# Shaping an antibody interface against a PIN domain protein

The target is a PIN domain-containing protein from the TACK group of archaea, and its sequence may cover just one domain.

Target: MLLESDVFIAYMKKEDWLKKVATAIIDAVEKGRLRPVQASTEVFHELYYVFSDYAPLQTIMANEAKIATIKNLNYIAPEYITYLTALSIMDTYGITSIFDAIYAATALSANVPDHTIISTDEKYDFIKGLKRIDPQKLKI

The site includes a loop from D53 to P56 with the nearby helical residues V50 and F51, a charged loop from K13 to D16, and an acidic cluster of E4, D6, E46 and D100.

The binder is an antibody Fv, which starts as: VH: QVQLKESGPGLVQPSQTLSLTCTVSGFSLDDHMVNWVRQATGRGLEWMGGVLLDGSAAYNSALKSRLTITRDTSKSQVFLKMHSLQSEDTATYYCARDIAPDQKYKYGMDAWGQGTTVTVSS VL: DIQMTQSPASLSASLGETVTIECRASEDIYNKLAWYQQKPGKSPQLLIYNADSLETGVPSRFSGSGSGTQYSLKINSLQSEDVASYFCQHHKGLVRTFGGGTKLELK

Structure prediction before any mutation:
Amino acid sequence: MLLESDVFIAYMKKEDWLKKVATAIIDAVEKGRLRPVQASTEVFHELYYVFSDYAPLQTIMANEAKIATIKNLNYIAPEYITYLTALSIMDTYGITSIFDAIYAATALSANVPDHTIISTDEKYDFIKGLKRIDPQKLKI
Amino acid sequence: QVQLKESGPGLVQPSQTLSLTCTVSGFSLDDHMVNWVRQATGRGLEWMGGVLLDGSAAYNSALKSRLTITRDTSKSQVFLKMHSLQSEDTATYYCARDIAPDQKYKYGMDAWGQGTTVTVSS
Amino acid sequence: DIQMTQSPASLSASLGETVTIECRASEDIYNKLAWYQQKPGKSPQLLIYNADSLETGVPSRFSGSGSGTQYSLKINSLQSEDVASYFCQHHKGLVRTFGGGTKLELK
């Protein structure tokens, strides 16, 4: 299963409506209770865009370093076919975020055999072949 | 309901330190950057600085040497201290919040306080 | 700090006219620009975020456009309630900068 950026955003905040759930998911990943769990390297790129106008670079670097060292979390780098698949998903389903489309394309790849994404974003529910689990409903 | 309210002294003497408080409600200081903006009578808006999401501050380079912005998240308060006041520091002082960054790619100060007028005179 | 140059500094126009206010950034701000309206004696209010998107409750006669270093605010069919000062502001990085403002008056 693939963790989407909203889990990492919540995990990085001091206070957030999803923080306790995100922290519990990350703890379960590190302890091996939730496996196999993967994320896209595009999460690092999106987190920079999300926070670069609101936090100093050193804070963003520290937070990204923290998520890069999460034990038992595999990162998948997009290949050119990932980007082309993402554009097809955007066109087919009317998804406007290139990052959301990259996560969907990654979750539909052979690298994520269960084709499952962990996200609060209900737009993933409409993508053929993709299963979404709400982080708040994930059994860990 | 989102609200911001500035408070502090209305009259200060030159060379003194200005201390202002912005009290916020309806949102968390961990989710929104809060800015201090001032406006002298009949003049434009001047961004002074803001408290970032990590609690550190960014400053207008022209004011940085005499300005300190801090927060207390548990009290929902943002503070401004400005040293070495002069008559040109006479202005209305506003606090204003940014749109939260998790509303991705939306940029603006979407809520403002009413402002507090500070007069610097001997 | 990124500098914002706003023009004109003042503008007089008649009811029903179309007016345009210009804003230039000293470097590319990647559409990280907002427009504010400040009526006399009031706090500023957000009109336009992300260079071209209307804030909730803003009349459709307002529009924003531009990219890179050059941005515009347009008011179609000027109304009496549009008498105000208008400011652009960039949000690129950790520092914010306002333009010098444009005072709009009726003829």

Binder residues are marked VH or VL, and unmarked residues belong to the target. Numbering is sequential along each chain. All structures and binding effects here are model predictions, so experiments might show something different. Each mutant is compared with its parent, the best design so far.

## The charged loop and the periphery

Problem: VH D30, in CDR-H1, lies against target K14 and E15. What does VH D30N do?

Solution: It is predicted to be tolerated, and the parent stays. Asparagine keeps the contact with K14 but loses the packing on E15, along with the repulsion between the two acids. That repulsion appears to cost little.

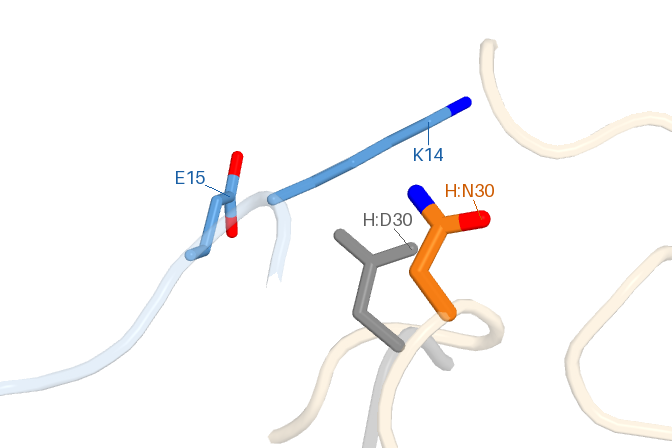
VH D30N beside target K14 and E15, with the old side chain gray, the new one orange and target residues blue. These views use one predicted model apiece and draw its polar contacts as dashes; the text goes by what most predictions agree on, which may be fewer bonds.

Problem: What happens when VH D31Y puts an aromatic ring at the next position?

Solution: Predicted affinity is about the same, so the swap is not kept. The aspartate forms a salt bridge with K13 but sits near the like charge of D16. Tyrosine exchanges both for packing on K13, while VH Y105 gains contact with Y49. These changes may roughly cancel.

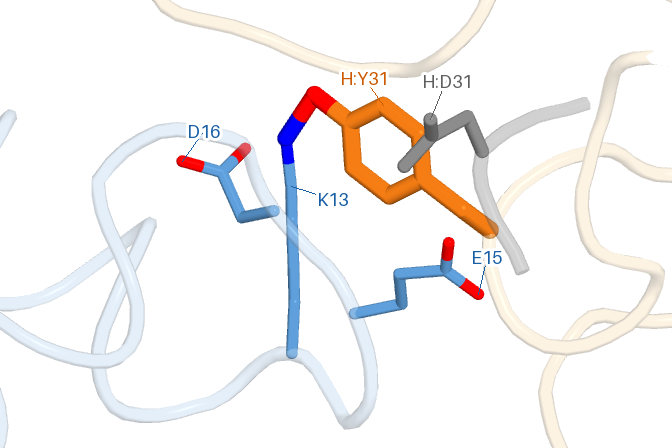
VH D31Y with target K13, E15 and D16.

Problem: Does VL N31S, in CDR-L1, make a difference?

Solution: The mutant ranks level with the parent and is set aside. Neither side chain holds a steady contact with the target, and new packing of VH D31 on K13 brings no evident benefit.

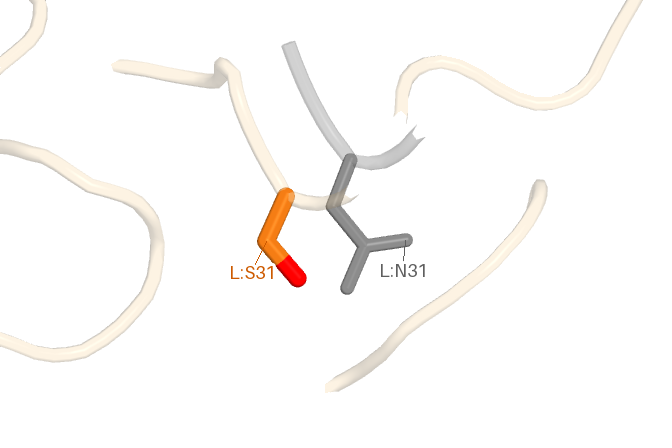
VL N31S, with no target residue near enough to be drawn.

## CDR-H2 and neighbouring CDR-H1

Problem: VH D54, in CDR-H2, rests on target P56 and T59. How does VH D54Q fare?

Solution: Predicted binding is essentially unchanged, and the parent is retained. Glutamine gives up that packing and a hydrogen bond to T59, and only brushes A55 and T59. Elsewhere, VH K106 gains a backbone hydrogen bond to Y54. The aspartate's contacts seem replaceable.

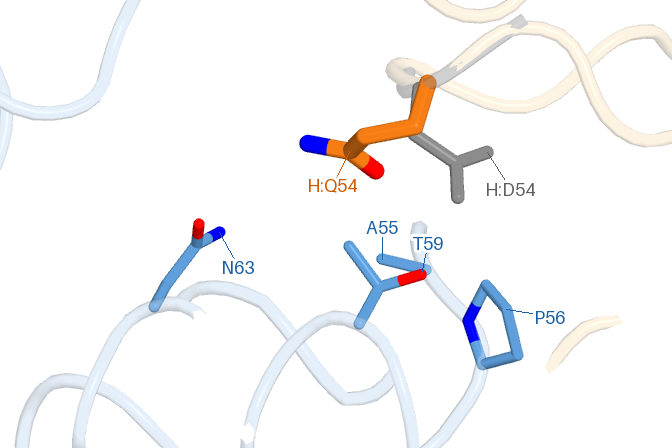
VH D54Q with target A55, P56, T59 and N63.

Problem: VH L52I changes the branching of a hydrophobic CDR-H2 side chain. What follows?

Solution: Predicted affinity is lower, so leucine stays. It covers Y54, A55 and P56, whereas isoleucine reaches only A55 and P56. VH M33 also loses its packing on Y54, although VH Y105 picks up Y49. Branching closer to the backbone probably spoils the fit around Y54.

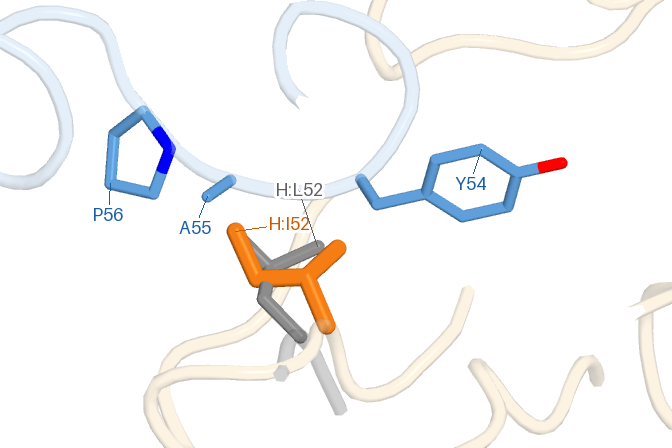
VH L52I against target Y54, A55 and P56.

Problem: What does reversing a CDR-H1 charge with VH D30K do?

Solution: It ranks about the same and is not carried forward. Lysine packs on K14 and forms no salt bridge with E15. VH S28 gains contact with E15 and VH D31 with K13, while VH M33 loses its packing on Y54. Since acid, amide and base fare alike, charge seems unimportant here.

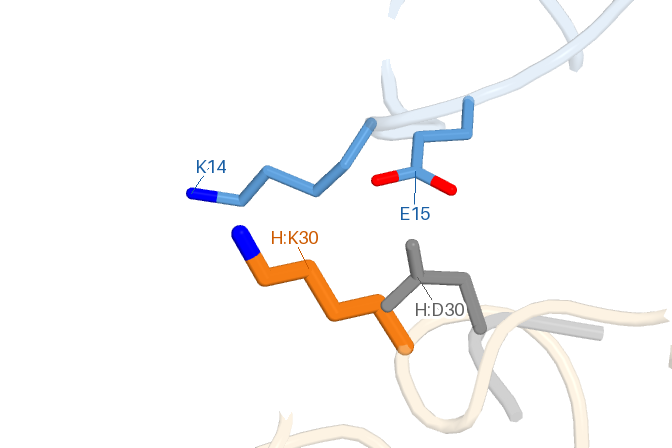
VH D30K near target K14 and E15.

## CDR-H3 and its surroundings

Problem: VH I99, in CDR-H3, only grazes target Y54. What is the effect of VH I99F?

Solution: It is predicted to boost binding, and the mutant becomes the parent. Phenylalanine also just grazes Y54, so its own contacts do not explain the gain. Elsewhere, VH Q103 gains a hydrogen bond to E4 and VH S28 packs on E15. VH D30 forms a salt bridge with K14 as VH D31 loses its bridge with K13, and both aspartates escape nearby like charges. The larger ring may act indirectly, by shifting how the loops sit.

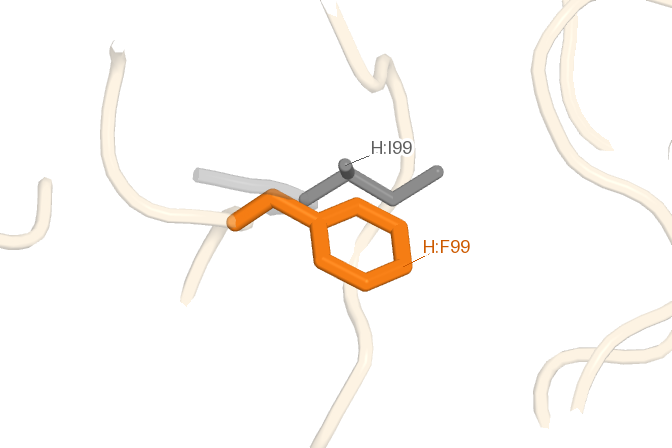
VH I99F, with no target residue close enough to be shown.

Problem: How does replacing two acids with hydrophobic residues, in VH D30W + VH D102I, turn out?

Solution: Predicted binding is far weaker, and neither swap is kept. Tryptophan still packs on K14 but cannot form the salt bridge. In CDR-H3, the aspartate's faint contacts with K13 and V50 give way to an isoleucine with no steady partner. VH Q103 loses its hydrogen bonds to E4 and S5 and its packing on D6. New salt bridges from VH K104 to E4 and D100, and a hydrogen bond from VH D98 to Y54, evidently do not compensate. A rearranged CDR-H3 is a plausible cause, but neither swap is tested alone.

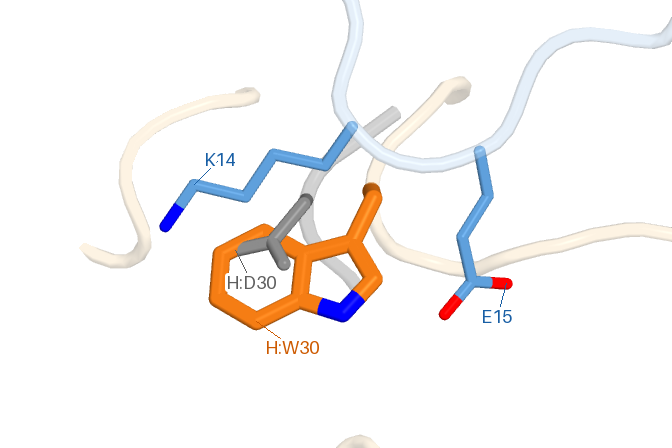
VH D30W, one swap of the pair, with target K14 and E15.

Problem: VH Q103, in CDR-H3, hydrogen-bonds to target E4, S5 and E46. What does VH Q103K change?

Solution: Predicted affinity is higher, making this mutant the new parent. Lysine keeps the hydrogen bond to S5 and the packing on D6 and I9, packs on E4 as well, and forms salt bridges with E4, E46 and D100. A positive charge on a long, flexible side chain suits this acidic cluster, and probably outweighs the lost bridge between VH D30 and K14.

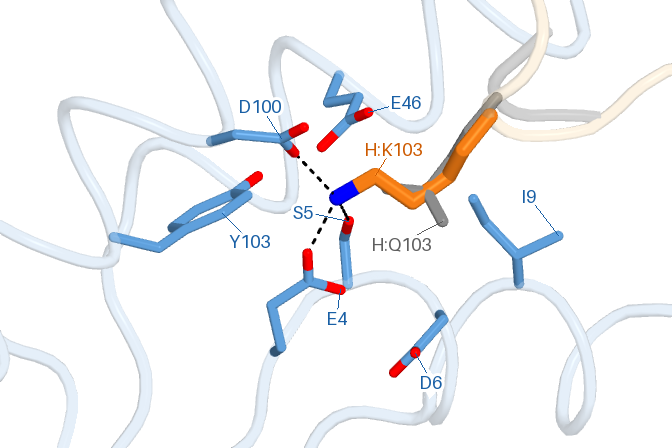
VH Q103K among target E4, S5, D6, I9, E46, D100 and Y103.

## Around target Y54 and the charged loop

Problem: VH L52 and the CDR-L3 residue VL L94 both touch target Y54. What comes of VH L52F + VL L94S?

Solution: The pair is predicted to be damaging, and both leucines remain. Phenylalanine keeps the contacts with Y54 and P56 and adds A55. Serine, however, loses the leucine's packing on D53, Y54 and A55. That loss is the likelier cause, though the pair does not isolate it.

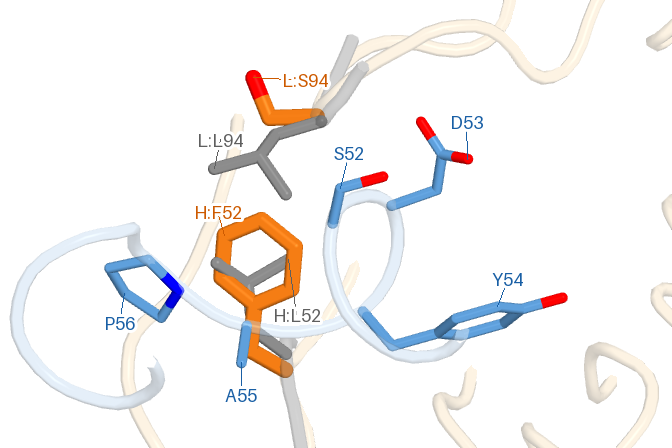
VH L52F + VL L94S around target S52, D53, Y54, A55 and P56.

Problem: VH M33, in CDR-H1, lightly touches target D53 and Y54. How does VH M33R compare?

Solution: It is predicted to be tolerated without gain, so methionine stays. Arginine hydrogen-bonds to the backbone of D53 and packs on Y54, but VH D98 and VL H91 both lose their packing on that tyrosine. The new contacts may simply displace old ones.

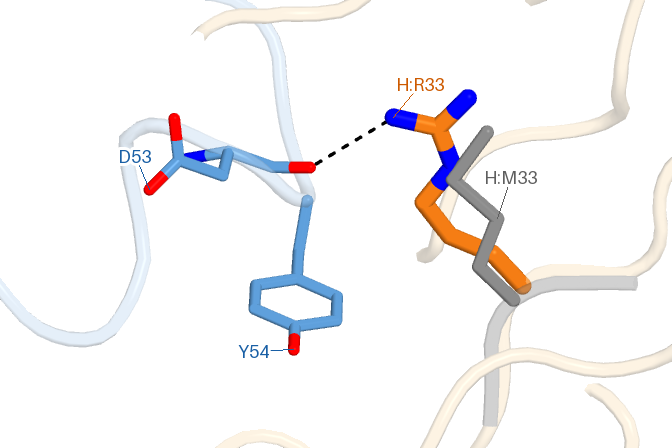
VH M33R with target D53 and Y54.

Problem: What is the result of VH D31F + VH D102A, both near the charged loop?

Solution: The mutant ranks lower and is dropped. Phenylalanine packs on E15, which the aspartate only skims, and alanine keeps the faint contacts with K13 and V50. VH K103 trades packing on D6 for E46, and VL H91 loses its packing on Y54. These changes offer no clear explanation. Both mutants lacking VH D102 rank lower, hinting that it supports CDR-H3, but each carries another swap.

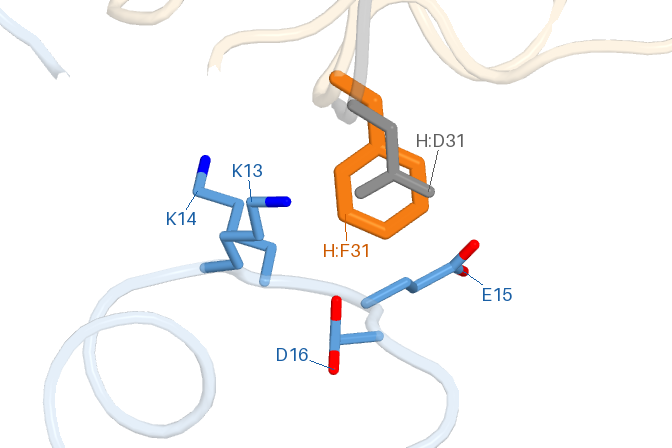
VH D31F, one swap of the pair, beside target K13, K14, E15 and D16.

Problem: What happens with VH D54W + VH A100P, in CDR-H2 and CDR-H3?

Solution: Predicted binding is stronger, and both swaps pass into the parent. Where aspartate touches P56 and hydrogen-bonds to T59, tryptophan spreads across M12, K14, F51, A55, T59 and N63. Proline just reaches K13, replacing an alanine with no steady contact. VH Y107 gains a hydrogen bond to D53 and VL L94 packs on P56, while VH L53 loses its packing on Y54. Because VH D54Q makes little difference, the broad ring is a likelier explanation than removal of the charge. Proline may also stiffen CDR-H3, so neither swap can take sole credit.

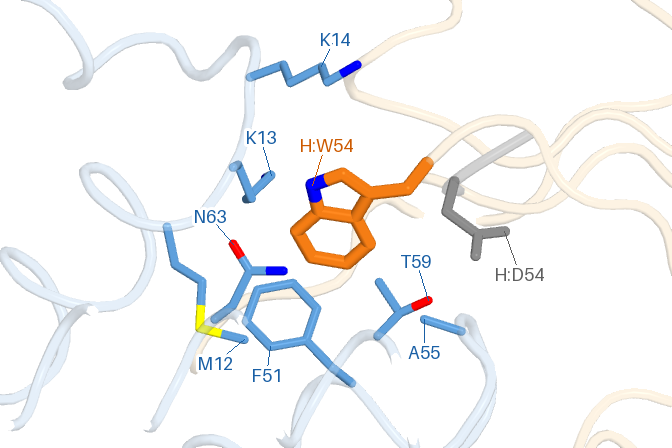
VH D54W, one swap of the pair, with target M12, K13, K14, F51, A55, T59 and N63.

## CDR-L3 at target D53

Problem: VL K92 sits near target D53. What does VL K92Y do?

Solution: Predicted affinity hardly moves, and the parent stands. Both side chains make only glancing contact with D53, so the lysine's charge appears to contribute little. VH Y107 loses its hydrogen bond to D53 at no evident cost.

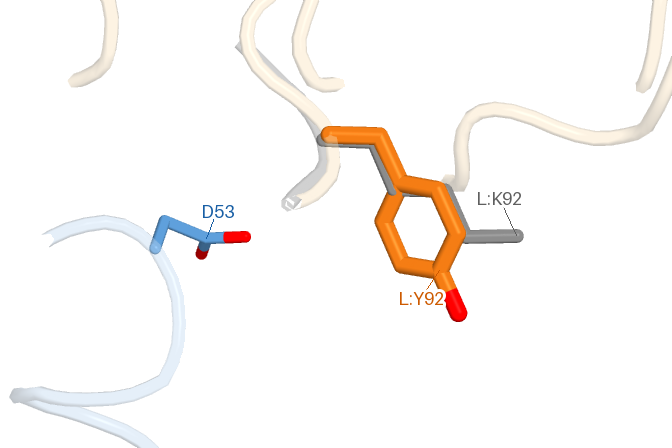
VL K92Y near target D53.

Problem: VL R96 hydrogen-bonds to the backbone of target D53. What does VL R96Y do?

Solution: It is predicted to diminish binding, so arginine is kept. Tyrosine loses the bond and scarcely reaches D53. The heavy chain also loses packing, of VH D98 on Y54, VH P101 on V50 and VH K103 on E4. The arginine may therefore help seat the target against both chains.

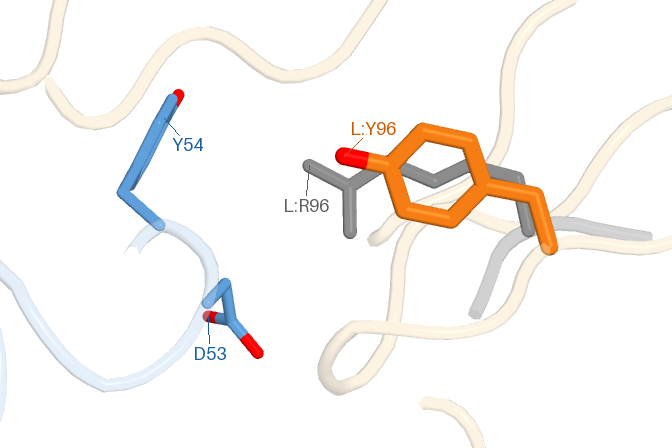
VL R96Y with target D53 and Y54.

## The whole interface

The best design carries VH D54W + VH I99F + VH A100P + VH Q103K, with VL unchanged. It ranks far higher than the start, and its interface is predicted with confidence.

Final design: VH: QVQLKESGPGLVQPSQTLSLTCTVSGFSLDDHMVNWVRQATGRGLEWMGGVLLWGSAAYNSALKSRLTITRDTSKSQVFLKMHSLQSEDTATYYCARDFPPDKKYKYGMDAWGQGTTVTVSS VL: DIQMTQSPASLSASLGETVTIECRASEDIYNKLAWYQQKPGKSPQLLIYNADSLETGVPSRFSGSGSGTQYSLKINSLQSEDVASYFCQHHKGLVRTFGGGTKLELK

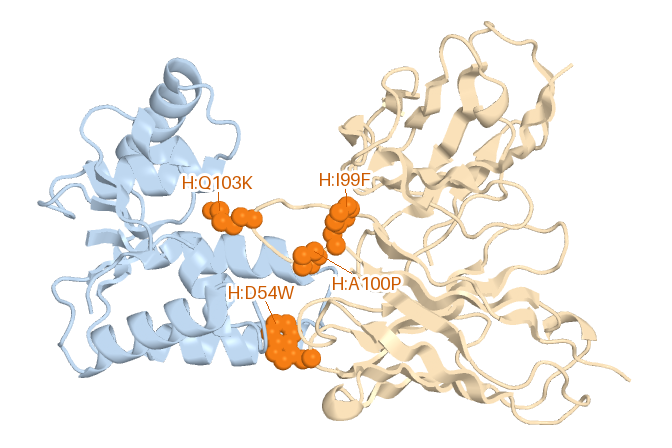
The final complex, with the target pale blue, the binder pale orange and side chains that differ from the start as orange spheres.

The predictions favor lysine at VH 103, pairing with target E4, E46 and D100. They also favor phenylalanine at VH 99, probably for an indirect reason, and a broad tryptophan at VH 54 together with proline at VH 100.

The target loop from D53 to P56 appears to want both hydrophobic cover and polar partners. Leucines at VH 52, VH 53 and VL 94, along with VH P101, supply the cover. VL K32 forms a salt bridge with D53, and VL R96 bonds to its backbone.

Single swaps at VH 30, VH 31, VH 33, VL 31 and VL 92 leave predicted binding about the same. The predictions argue against isoleucine at VH 52 and tyrosine at VL 96. On the less certain evidence of paired swaps, they also discourage a small polar residue at VL 94 and a nonpolar replacement for VH D102.